Student: A tryptophan sits on a strand in this site on ureidoglycolate hydrolase from Rhodobacterales. What suits the surface around it?

The target is: MRAVQARPITAAAFAPFGDVVEVGTVAPVSINAGLCDRFSDLASFDIEGGKLGLSLFQAELRALPYTCDLLERHPLGSQCFVPMSAARFLVIVAPDENGRPGPPQAFVATNTQAINIARNTWHGVLAPIEGSGLFAVIDRIGDGTNLEEHWLEEPTLITL

The starting minibinder is: YSELDRRLANEYMAEQRALRRSPEFQALRAASPSSAEGYSGHVYAPEMQEMLRALNQRWIRRRAAQ

Tutor: We can compare each variant with the template, the best design so far. All structures and binding effects here come from modeling, with no experiment behind them.

Student: In the binder's first helix, Asp5 rests against target Pro65, and Tyr12 against target Thr67. What does D5L/Y12K do?

Tutor: Computed binding goes down sharply, and no reliable bound arrangement emerges. Losing the aromatic ring may matter, but the two replacements cannot be separated.

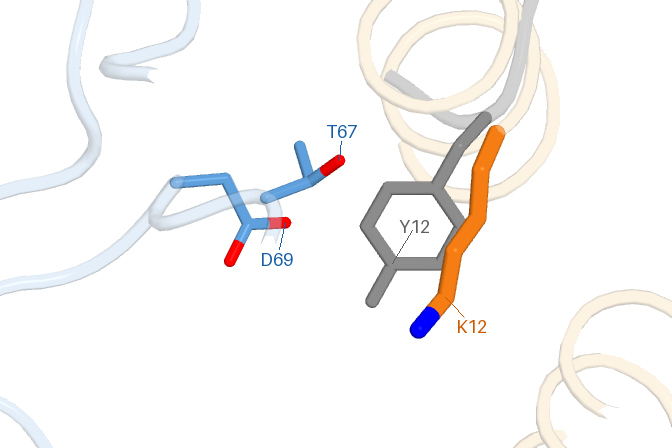
Y12K is overlaid on the earlier pose near target Thr67 and Asp69, with the old side chain gray, the new orange and target residues blue. Throughout, dashed lines are the polar contacts of just the one model drawn; the text counts only contacts that most of the models share.

Student: On that helix, Asn10 grazes target Met1 and Pro155, while Met13 meets target Asp69, Glu154 and Pro155. What about N10F/M13K?

Tutor: This variant is predicted to bind far worse, and its placement is uncertain. Burying lysine's charge could be costly, or phenylalanine could crowd the interface.

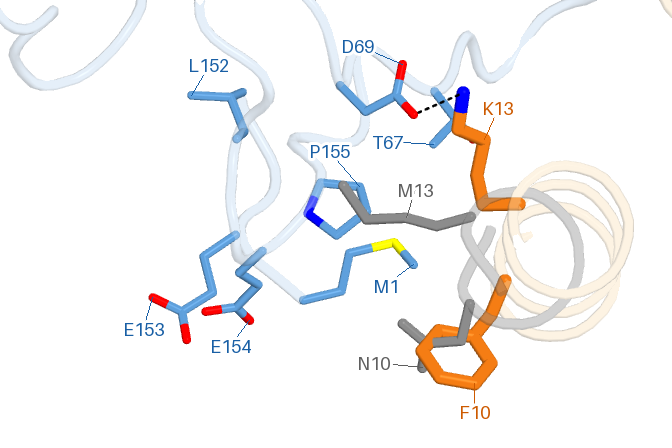
N10F/M13K is shown with target Met1, Asp69, Glu154 and Pro155.

Student: N10M/S40L changes Asn10 again, along with loop Ser40, which touches target His74 and hydrogen-bonds to target Gln79. How does it fare?

Tutor: Computed binding is essentially unchanged, so the template stays. Met10 lies against target Met1 and Pro155, while Leu40 only brushes target Asn146 and Leu147. Added packing may offset the lost hydrogen bond.

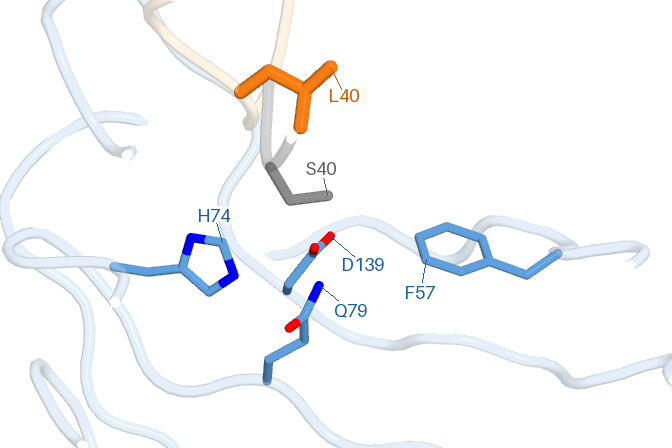
S40L is shown with target Phe57, His74, Gln79 and Asp139.

Student: Binder Ala9 nestles among target Met1, Pro155 and Leu157. What happens with A9G?

Tutor: It is computed to be strongly unfavorable, leaving no dependable pose. The methyl group probably fills a small hydrophobic space, and glycine also tends to destabilize helices.

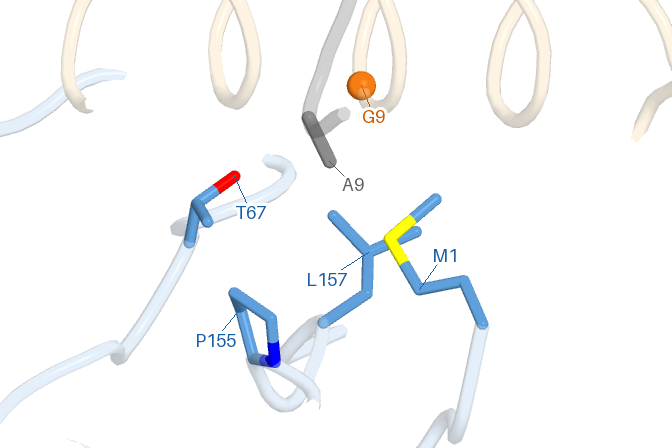
A9G is shown with target Met1, Thr67, Pro155 and Leu157.

Student: Trp59, in the binder's third helix, has no consistent target contact. And W59H?

Tutor: Computed binding goes up, and this becomes the template. His59 hydrogen-bonds to target Thr67, and binder Arg63 gains contact with target Ala63 and Leu64. A smaller, polar ring may let the helix settle more comfortably.

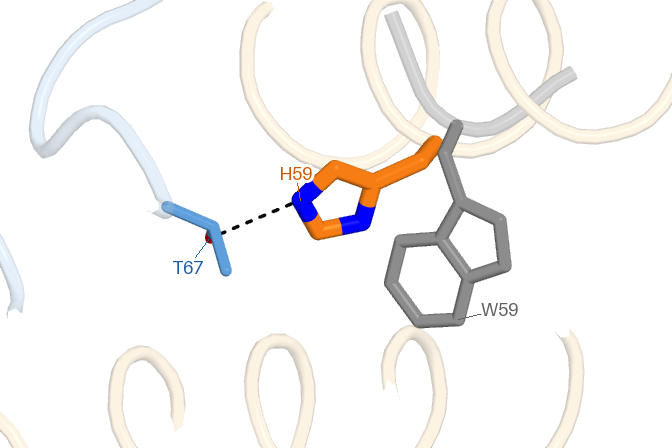
W59H is shown beside target Thr67.

Student: Binder Met13 now touches target Asp69 and Pro155. What does M13I give?

Tutor: A variant predicted to bind worse. Ile13 keeps both partners and adds target Thr67, but binder Arg6, Ala9 and Tyr12 lose packing. Its branched shape may displace the helix.

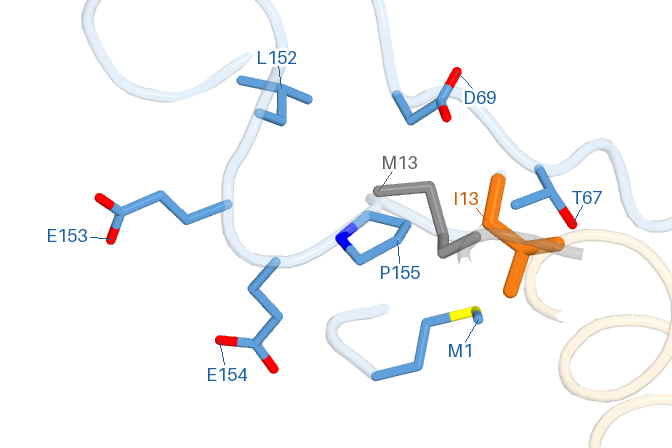
M13I is shown with target Thr67, Asp69 and Pro155.

Student: First-helix Arg17 hydrogen-bonds to the target backbone at Leu152 and Glu153. How about R17H?

Tutor: Computed binding goes down a long way. His17 makes no lasting contact, probably because it is too short to reach those carbonyls.

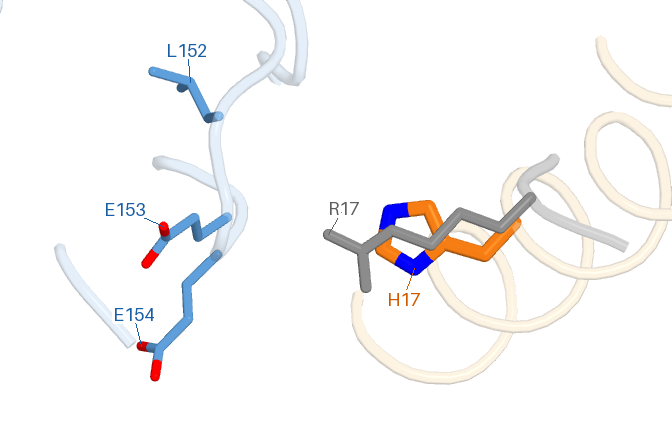
R17H is shown with target Leu152, Glu153 and Glu154.

Student: Glu37, in the binder's loop, lies against target Gly144 and hydrogen-bonds to its backbone. What follows from E37G?

Tutor: The replacement is computed to be highly unfavorable, and the binder cannot be placed with confidence. Besides removing the side chain, glycine may make the loop too flexible.

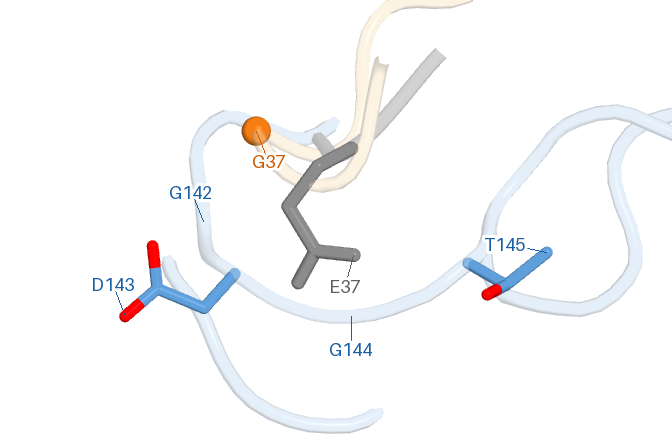
E37G is shown with the target loop from Gly142 to Thr145.

Student: Third-helix Gln57 hydrogen-bonds to target Glu60. What about Q57E?

Tutor: It is predicted to bind much worse, with no trustworthy pose. Glutamate lacks the amide's hydrogen-bond donor and probably repels Glu60.

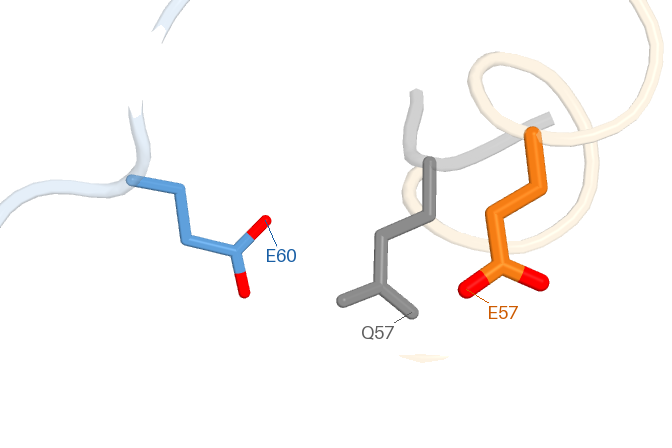
Q57E is shown beside target Glu60.

Student: In the binder's loop, Ala36 touches target Leu147, and Ser40 still meets target His74 and Gln79. How does A36L/S40R compare?

Tutor: Computed binding goes down. Leu36 finds no steady partner, Arg40 only skims Gln79, and binder Glu37 loses its bond to the target backbone. One or both larger side chains may shift the loop.

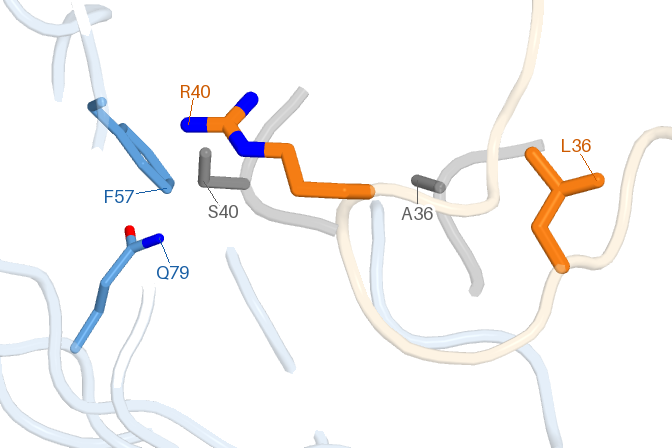
A36L/S40R is shown near target Phe57 and Gln79, with the old binder overlaid on the new pose.

Student: Back at binder Met13, against target Asp69 and Pro155, what does M13L do?

Tutor: It is computed to be unfavorable. Leu13 touches target Thr67 and Pro155 but leaves Asp69, and the same binder neighbors lose packing as with isoleucine. This spot seems to prefer methionine's flexible, unbranched, uncharged chain.

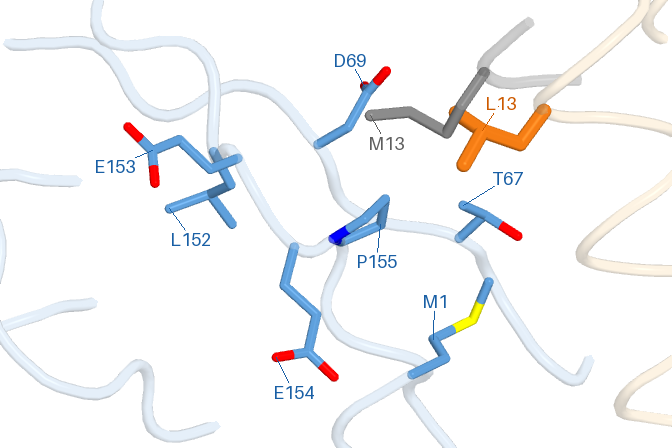
M13L is shown with target Thr67, Asp69 and Pro155.

Student: R6D/E37Q alters first-helix Arg6, which rests on target Met1, and Glu37, bonded to target Gly144. What is the result?

Tutor: The variant is predicted to bind worse. Asp6 barely reaches target Met1 and Leu157, and Gln37 only brushes target Gly144 and Thr145. Either weakened contact could be responsible.

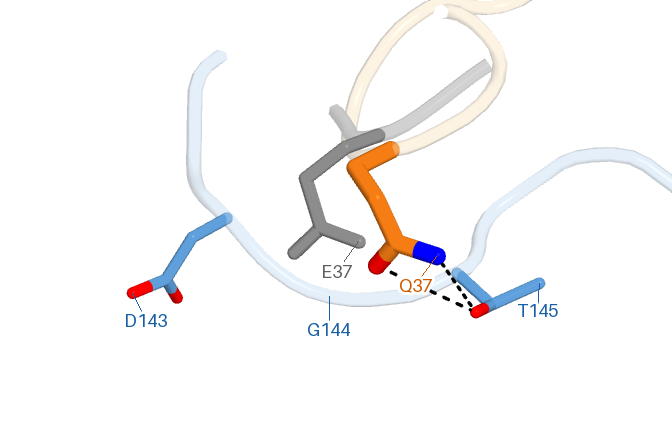
E37Q is shown with target Asp143, Gly144 and Thr145.

Student: And E37D/Q49R, which changes that same Glu37 together with third-helix Gln49, a residue without a regular target partner?

Tutor: The pair is computed to be favorable, and both enter the template. Arg49 forms a salt bridge with target Glu60, while Asp37 merely grazes target Ile141. Binder Gly38 now bonds backbone to backbone with target Gly142, and binder Arg17 gains a salt bridge to target Asp69. Charge pairing plausibly helps, though neither replacement is tested alone.

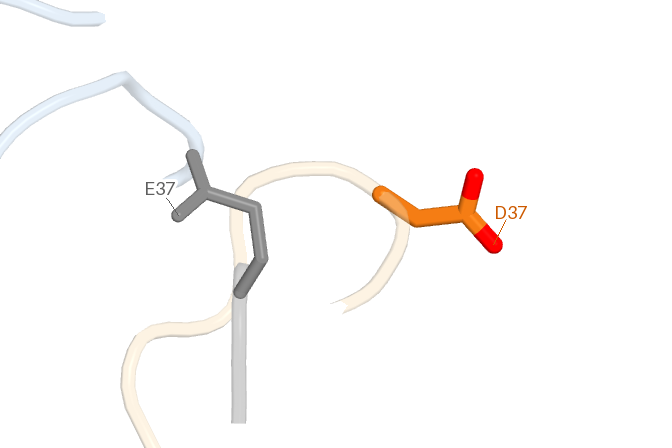
E37D is shown with the old binder overlaid on the new pose and no target residue near enough to draw.

Student: Binder Tyr12 leans on target Thr67. What happens with Y12E?

Tutor: Computed binding goes down steeply. Glu12 holds no stable contact. The ring's packing is probably important, and a negative charge may be unwelcome near target Asp69.

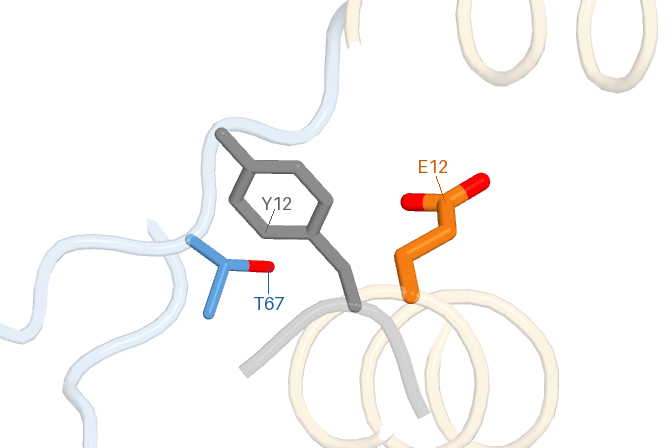
Y12E is shown beside target Thr67.

Student: Binder Asn10 still only skims target Met1 and Pro155. How does N10L fare?

Tutor: It is predicted to bind better and joins the template. Leu10 sits against Pro155, whose nonpolar ring likely suits it. Methionine reaches that ring too, but S40L may mask any benefit in that variant.

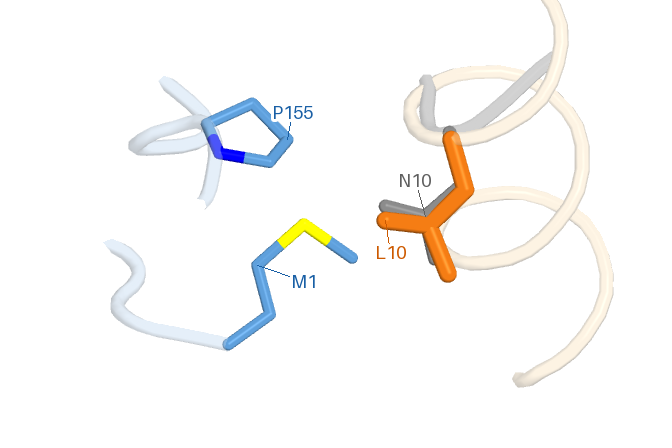
N10L is shown with target Met1 and Pro155.

Student: In this template, first-helix Gln16 hydrogen-bonds to target Asp69. What about Q16F?

Tutor: That is computed to be very unfavorable. Phe16 meets the target's tryptophan, Trp151, but aromatic packing apparently cannot make up for the lost bond to Asp69.

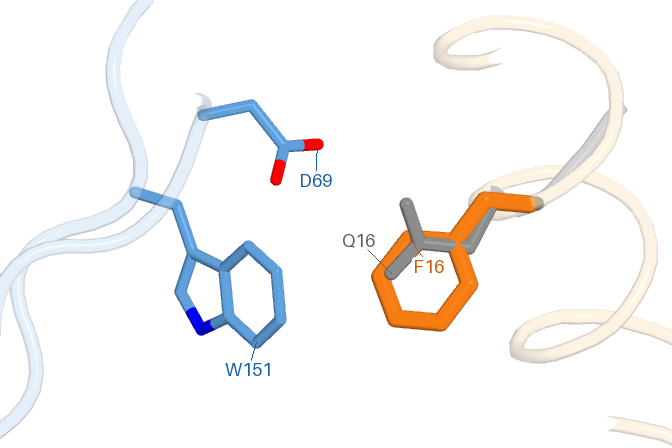
Q16F is shown with target Asp69 and Trp151.

Student: Which design comes out best overall?

Tutor: The one carrying N10L/E37D/Q49R/W59H, which is predicted to bind far better than the start.

Its sequence is: YSELDRRLALEYMAEQRALRRSPEFQALRAASPSSADGYSGHVYAPEMREMLRALNQRHIRRRAAQ

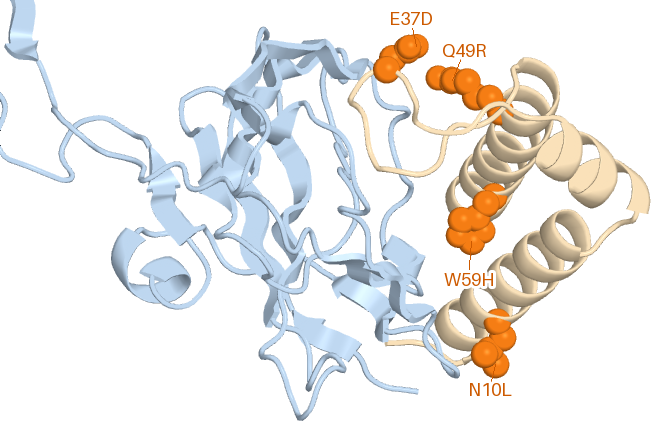
The whole final complex shows the target in pale blue and the binder in pale orange, with the N10L/E37D/Q49R/W59H side chains as orange spheres.

Student: So what does this target want from a binder?

Tutor: The predictions favor a closely fitted first helix over target Met1, Thr67 and Pro155: small Ala9, nonpolar Leu10, aromatic Tyr12 and unbranched Met13. Further along, they favor hydrogen-bond donors, with binder Gln16 meeting target Asp69 and the long Arg17 reaching both Asp69 and the target backbone.

On the third helix, they favor positive or neutral side chains near target Glu60, as with Arg49 and Gln57. They also prefer histidine to tryptophan at 59. Neither His59 nor Gln57 keeps its hydrogen bond in the final model, so those contacts do not fully explain the preferences.

The predictions argue against glycine at binder positions 9 and 37, glutamate at 12 and 57, branching at 13, phenylalanine at 16 and histidine at 17. Extra bulk at loop positions 36 and 40 brings no computed gain in the combinations tried.